The starting design is an antibody Fv set against YojE from Bacillus. It sits over a target loop and the adjoining helical residues, using all three heavy-chain CDRs and CDR-L3. The structures and outcomes described here are all model predictions, and none comes from an experiment.

Target: MADELELFQAYKTLWKNRTMEGEGREALHQAVDDELNDLGTHPRLRKTKHEKYYQSIRRIVNSQLESEMKLKLIECHTERLELLTNEESRE

Starting design: VH: QVQLVQSGAEVKKPGASVKVSCKAFGYTFIYYAIHWVRQAPGQGLEWVGWIDPYNGNTNYAQKFQGRVTMTRDTSISTAYMELSRLRSDDTAVYYCARDHSSIEGFDIWGQGTMVTVSS VL: DIQMTQSPSSVSASVGDRVTIACRASESISLAVNWYQQRPGKAPQLLIYAASNLQSGVPSRFSGSGSGTDFTLTINSLQPEDFATYYCQQSKLDTDTFGGGTKLEIK

The predicted pose of the binder on its target:
């Protein structure tokens, strides 16, 4: 619970002028899923979730966050990418 | 299963409005644009417009500007198309379709809703 | 708006024939062309996207080609189930336009 609140707060620091609703792990997962699906971009111009993943990892690595926090955010993005990719390929 | 299910057939008089619904099943509704396409009896396909369910932004074919409104309710994964000031030449089957950004084609279509406008 | 001119409007052919349907855009749309099959009384189904890519589950006898303004759908051994109307569609910008359709009738 406390770790999950810290993690979402750390995630929020990667962005400027963003309002993100909710708290905890569910809110973090929703925010990461929206990022990886590029939902803030016009539907016909959206990048792939793998391209967004690369951009997100670069953002985390280049941030001022502590190394342990960077690792946790990278693990979160990796987990969400795998889940989203599995959903897309399901028949 | 991934599918789009539309509301039932409508019979309207000239000058009235119609609102057709399109409910998404089996996929995450906000990830895909929803387009509306109509087909008059014996005629070809005519694009009406689209909506981005994530933010509600729309774009309409010029022919329908001022008469069509597209909305959605993300809590029930449903898109709507409302066409006002109906005329007899609005008689058509109205389809909703899902657009995927990576292929930019309509890969899932609703079953169609017949709208008949007669005096 | 980008106009899509599709020809012929109808064609009659036999099982086993090769059929070619053409679509021309009023301005260059690069590869932003899709092809749909519509059987009588049914919703359209996607066959080809981005000019030449087969949608999953579409038989390999269907192919698409072209770029810019001139595009072609080819059926290389017509089967009885190919009895349908075919539409091209441009999807380059925020608006889409369909061709007028080609009705394929089997002799």
């Amino acid at each position: 619970m406390a770790d999950e609140l810290e993690l979402f707060q750390a995630y929020k620091t990667l962005w400027k002028n963003r309002t993100m609703e909710g708290e905890g792990r569910e809110a973090l997962h929703q925010a990461v899923d929206d990022e990886l699906n590029d939902l803030g971009t016009h539907p016909r111009l959206r990048k792939t979730k793998h391209e967004k993943y690369y951009q997100s990892i670069r953002r985390i690595v280049n941030s001022q966050l502590e190394s342990e926090m960077k690792l946790k955010l990278i693990e979160c993005h990796t987990e969400r990418l795998e889940l989203l990719t599995n959903e897309e390929s399901r028949e | 299963q991934v599918q789009l299910v539309q509301s039932g057939a409508e019979v309207k008089k000239p000058g009235a409005s119609v609102k057709v619904s399109c409910k998404a099943f089996g996929y995450t509704f906000i990830y895909y644009a929803i387009h509306w396409v109509r087909q008059a009896p014996g005629q070809g396909l005519e694009w009406v417009g689209w909506i981005d369910p994530y933010n509600g932004n729309t774009n309409y074919a010029q022919k329908f500007q001022g008469r069509v409104t597209m909305t959605r309710d993300t809590s029930i994964s449903t898109a709507y198309m409302e066409l006002s000031r109906l005329r007899s030449d609005d008689t058509a089957v109205y389809y909703c379709a899902r657009d995927h950004s990576s292929i930019e084609g309509f890969d899932i279509w609703g079953q169609g809703t017949m709208v008949t406008v007669s005096s | 708006d980008i106009q899509m001119t599709q020809s012929p409007s109808s064609v009659s052919a036999s099982v086993g024939d090769r059929v070619t349907i053409a679509c021309r855009a009023s301005e260059s749309i690069s590869l932003a062309v899709n092809w749909y099959q519509q059987r009588p009384g049914k919703a359209p189904q996607l066959l080809i996207y981005a000019a030449s890519n087969l949608q999953s589950g579409v038989p390999s006898r269907f192919s698409g080609s072209g770029s810019g303004t001139d595009f072609t759908l080819t059926i290389n051994s017509l089967q009885p189930e190919d009895f349908a109307t075919y539409y091209c569609q441009q999807s380059k910008l925020d608006t889409d336009t369909f061709g007028g359709g080609t009705k394929l009738e089997i002799k």

Antibody residues are marked HC (heavy chain) or LC (light chain) and numbered sequentially along each; unmarked residues belong to YojE. HC I30, HC Y31 and HC Y54 gather around L39, while HC A33, HC W50 and HC D52 lie against P43. HC D52 also pairs with R46, HC D99 and LC D96 pair with R44, and LC D94 meets H42.

## Round 1: HC Y31H and HC S101I

In CDR-H1, HC Y31 rests on N37 and L39, hydrogen-bonding to N37 and, through its backbone, to R46. HC S101 in CDR-H3 only grazes P43 and R46. The variant ranks far worse and has no reliable pose. A smaller ring or crowding by isoleucine could be responsible.

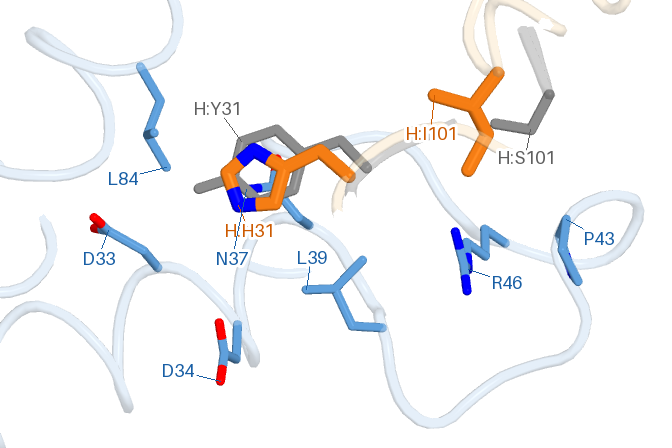
HC Y31H and HC S101I near N37, L39, P43 and R46, with old side chains gray, new ones orange and target residues blue. Each close-up shows one of several predicted models, with close polar atoms joined by dashes; only those that persist from model to model count as bonds in the text.

## Round 2: HC D52Y and HC D99E

HC D52 in CDR-H2 touches P43 and forms a salt bridge with R46, while HC D99 in CDR-H3 bridges to R44. Changing both is predicted to destabilize the complex severely. The Fv cannot be placed with confidence, plausibly because one carboxylate is gone and the other displaced by an extra methylene.

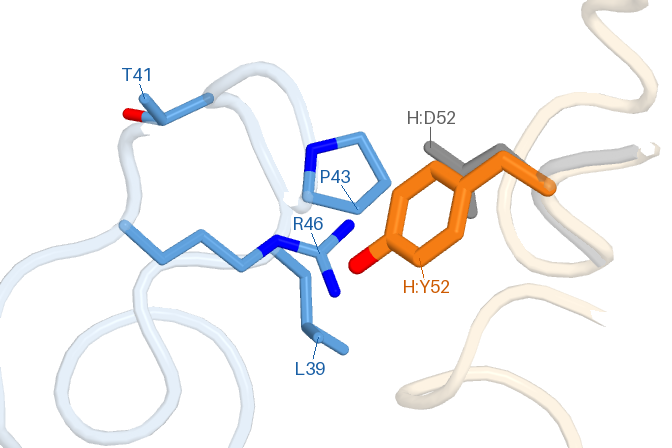
HC D52Y laid onto the parent pose, with L39, T41, P43 and R46.

## Round 3: HC I30T and LC D94R

HC I30 leans on L39, and LC D94 in CDR-L3 contacts and hydrogen-bonds to H42. By the model, this variant is much less likely to bind, and its placement is uncertain. Threonine offers leucine less nonpolar surface, and arginine may fit poorly beside an already basic patch.

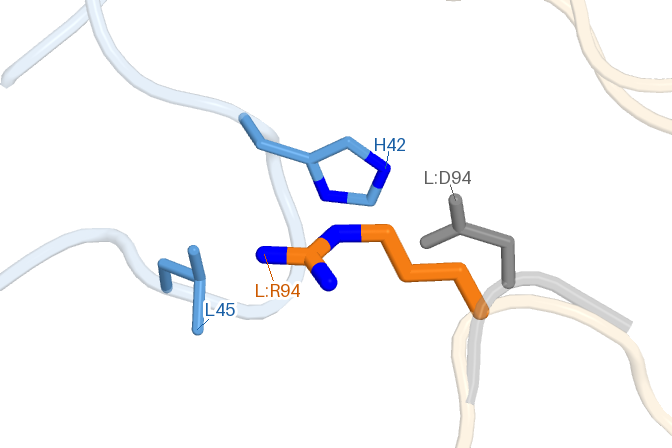
LC D94R with H42 and L45.

## Round 4: HC Y31H and HC Y54M

Both tyrosines flank L39, with HC Y31 also bonding to N37 and R46. Their replacement is computed to be strongly unfavorable. No dependable geometry emerges, but histidine and flexible methionine may enclose the leucine less well.

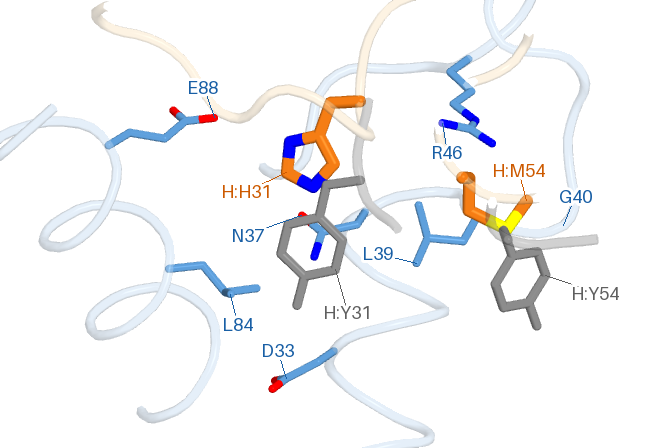
HC Y31H and HC Y54M with N37, L39, G40 and R46.

## Round 5: HC H35Q and HC Y54F

HC H35 in CDR-H1 just brushes R44, and HC Y54 in CDR-H2 lies against L39. This pair ranks far below the parent sequence, without a settled pose. Phenylalanine keeps the ring, so the contacts do not explain the drop; the lost hydroxyl or a structural role for the histidine might.

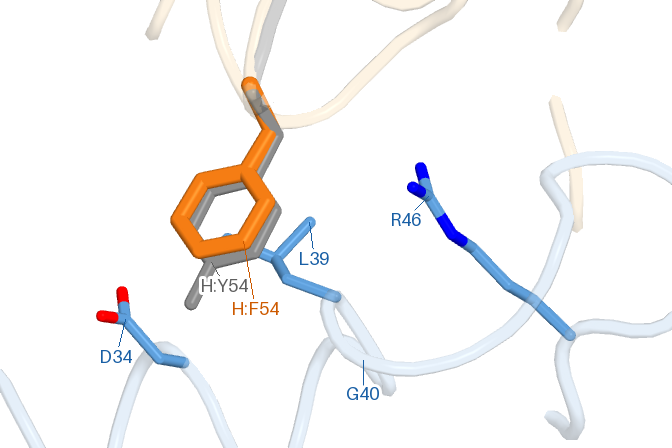
HC Y54F with D34, L39, G40 and R46.

## Round 6: HC A33I and LC D94S

The methyl group of HC A33 meets P43, while LC D94 bonds to H42. These changes are expected to reduce affinity sharply, and the docking becomes unreliable. Isoleucine may be too bulky beside the proline, or serine too short to reach the histidine.

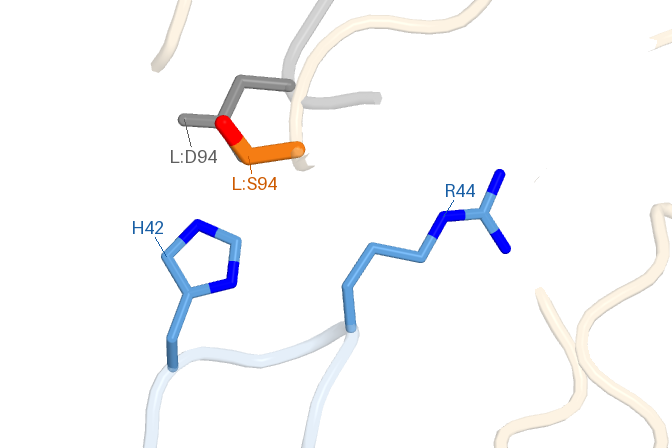
LC D94S with H42 and R44.

## Round 7: HC I30L and HC Y54S

Both original side chains press against L39. The model finds binding far less likely and offers no convincing arrangement. Removing a ring while shifting the aliphatic branch point could leave the target leucine poorly covered.

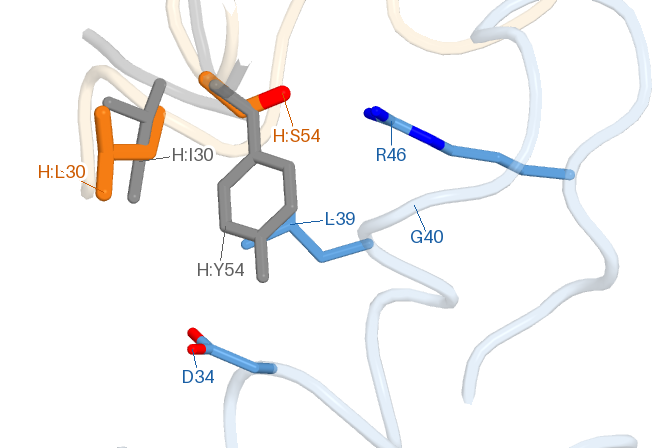
HC Y54S and HC I30L with D34, L39, G40 and R46.

## Round 8: HC Y31N and LC S91T

HC Y31 engages N37, L39 and R46, and LC S91 in CDR-L3 hydrogen-bonds to R44 through its backbone. The ranking is essentially unchanged, so the starting design remains the parent sequence.

HC N31 keeps only the backbone bond to R46. LC T91 retains its bond and adds packing against R44, while HC Y32 gains a hydrogen bond to E91. These gains may offset the lost tyrosine contacts. Since the ring is dispensable here, its loss alone is a doubtful explanation for rounds 1 and 4.

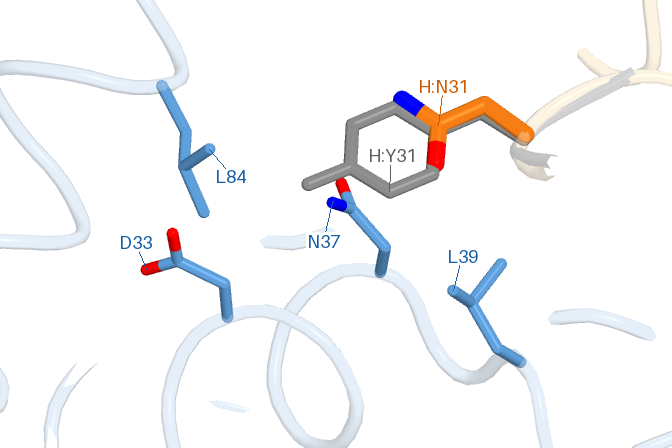
HC Y31N with D33, N37, L39 and L84.

## Round 9: HC D99E and LC D96T

Each aspartate forms a salt bridge with R44. A large destabilization is predicted, with no trustworthy pose. Lengthening one acid and neutralizing the other probably disrupts the site that receives the guanidinium group.

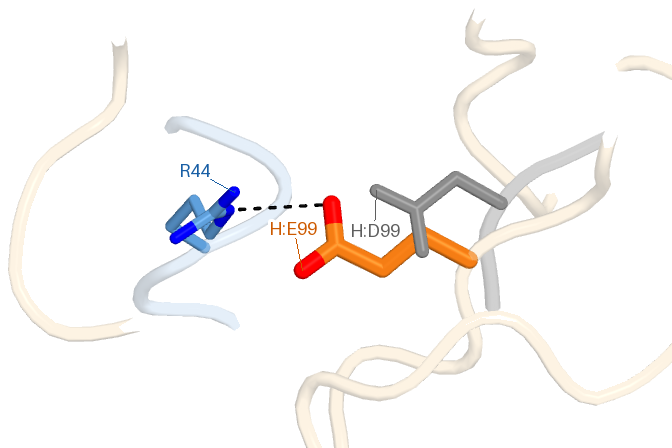
HC D99E with R44.

## Round 10: LC S91T and LC D96K

LC S91 holds R44 by a backbone bond, and LC D96 holds it by charge. The combination is computed to be highly unfavorable and leaves the binding mode unresolved. Threonine is tolerated in round 8, so suspicion falls on lysine, which puts a positive charge where the arginine had an acidic partner.

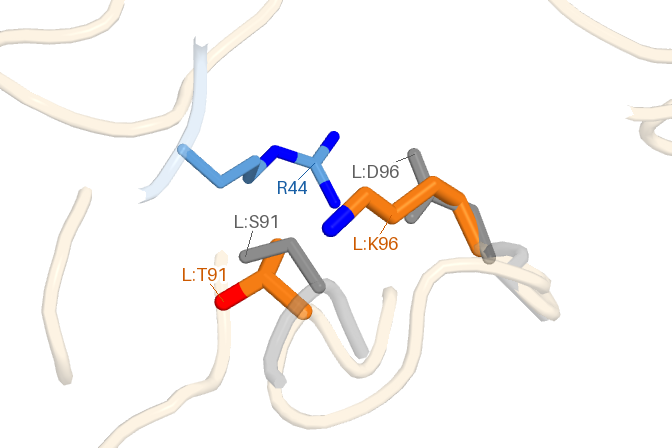
LC D96K and LC S91T laid onto the parent pose, with R44.

## Round 11: HC Y32H and LC S91A

HC Y32 in CDR-H1 has no persistent target contact, and LC S91 makes its backbone bond to R44. The variant ranks better and becomes the parent sequence.

LC A91 preserves that bond, which needs no hydroxyl. HC H32 makes no stable contact either, but HC R98 in CDR-H3 gains a salt bridge with E91. The smaller ring may give that arginine room, though neither change is tested alone.

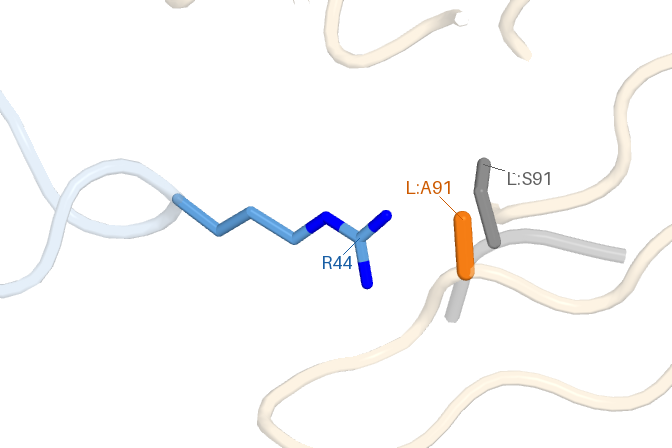
LC S91A with R44.

## Round 12: HC D107N and LC Q55R

Neither HC D107 in CDR-H3 nor LC Q55 in CDR-L2 consistently touches YojE. Together the changes are expected to enhance affinity, and both are carried forward.

The new residues also lack steady contacts, and HC E104 stops packing against R44, so direct interactions do not account for the gain. A more positive surface might suit the acidic E88 and E91.

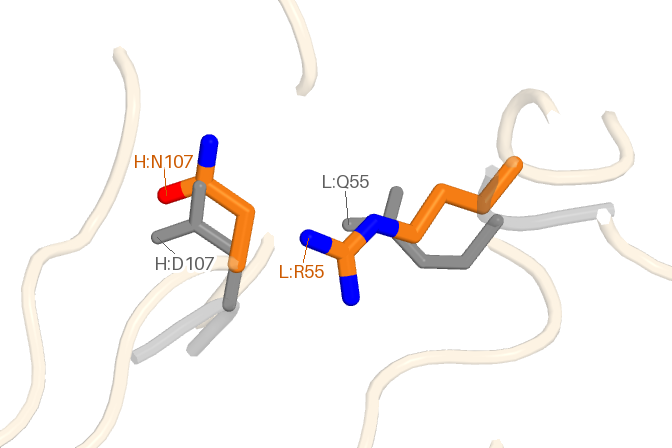
HC D107N and LC Q55R, with no target residue close enough to draw.

## Round 13: HC S102D and HC F106D

Within CDR-H3, HC S102 lightly touches E88 and HC F106 skims R44. Introducing the acids is predicted to destabilize the complex greatly, and the parent sequence stands.

Neither aspartate finds a lasting target partner. HC H35 gains a hydrogen bond to R44 and HC I103 meets T48, but the bridge from HC R98 to E91 disappears. Repulsion from E88 or loss of the phenyl ring may reshape the loop.

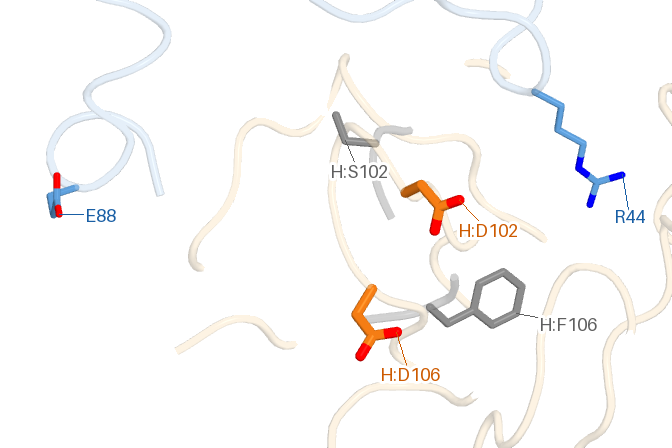
HC S102D and HC F106D with R44 and E88.

## Round 14: HC W50Y and HC E104K

HC W50 in CDR-H2 covers H42 and P43, whereas HC E104 in CDR-H3 now has no regular contact. The result is computed to be favorable, and both changes enter the parent sequence.

HC Y50 trades the tryptophan's packing for a hydrogen bond to H42, while LC D94 shifts from bonding with that histidine to resting against it. HC K104 lies along R44 and hydrogen-bonds to the backbone of R46. Either the tyrosine hydroxyl or lysine's long reach as a donor could underlie the gain.

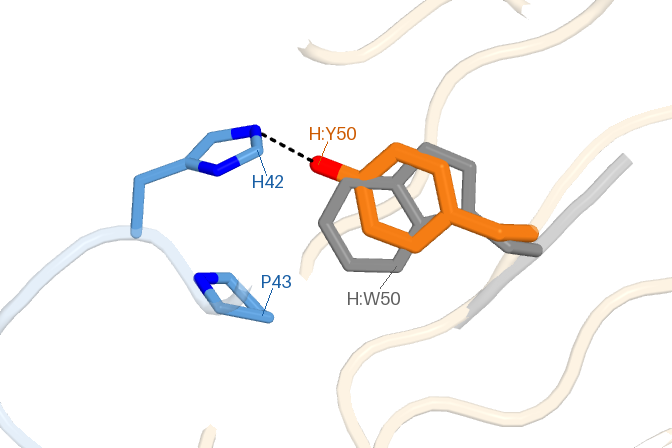
HC W50Y with H42 and P43.

## Round 15: HC D99G and HC H100R

In CDR-H3, HC D99 pairs with R44, and HC H100 now hydrogen-bonds to E88. This variant ranks far worse, lacks a credible pose and is set aside. Glycine removes the carboxylate and may loosen the loop, while arginine may not fit where histidine does.

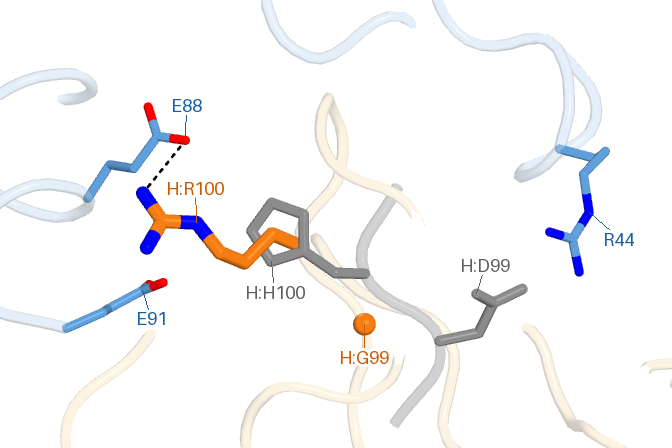
HC H100R and HC D99G with R44, E88 and E91.

## The final design and what YojE favors

The best design comes from round 14 and ranks far better than the start, with a confidently predicted interface. It carries HC Y32H, HC W50Y, HC E104K, HC D107N, LC Q55R and LC S91A.

Final design: VH: QVQLVQSGAEVKKPGASVKVSCKAFGYTFIYHAIHWVRQAPGQGLEWVGYIDPYNGNTNYAQKFQGRVTMTRDTSISTAYMELSRLRSDDTAVYYCARDHSSIKGFNIWGQGTMVTVSS VL: DIQMTQSPSSVSASVGDRVTIACRASESISLAVNWYQQRPGKAPQLLIYAASNLRSGVPSRFSGSGSGTDFTLTINSLQPEDFATYYCQQAKLDTDTFGGGTKLEIK

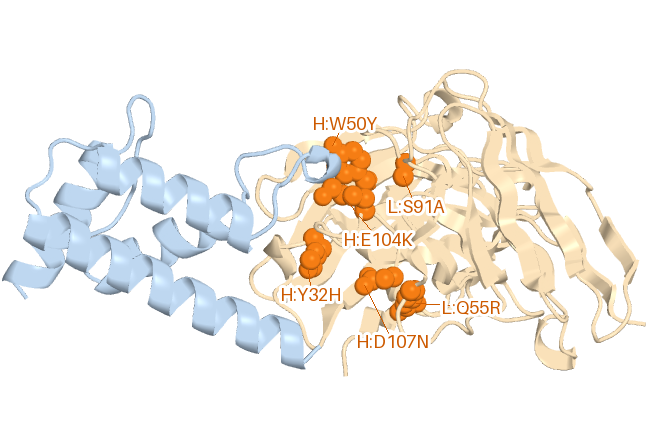
The whole final complex, with the target pale blue, the binder pale orange and side chains that differ from the start as orange spheres.

Because the changes come in pairs, preferences at single positions are inferences. The predictions favor aspartates facing the target's arginines: HC D99 and LC D96 for R44, and HC D52 for R46. They also favor HC I30 and HC Y54 around L39, and a small HC A33 against P43. HC Y31 covers N37, L39 and L84, although asparagine is tolerated in one pairing. LC A91 and LC L93 bond to R44 through their backbones.

Around this core, the preferred design has HC Y50 and LC D94 at H42, HC K104 reaching the R46 backbone, HC H100 at E88 and HC R98 at E91. The predictions argue against removing or reversing the core's negative charges, stripping the cover from L39, or adding acids to CDR-H3.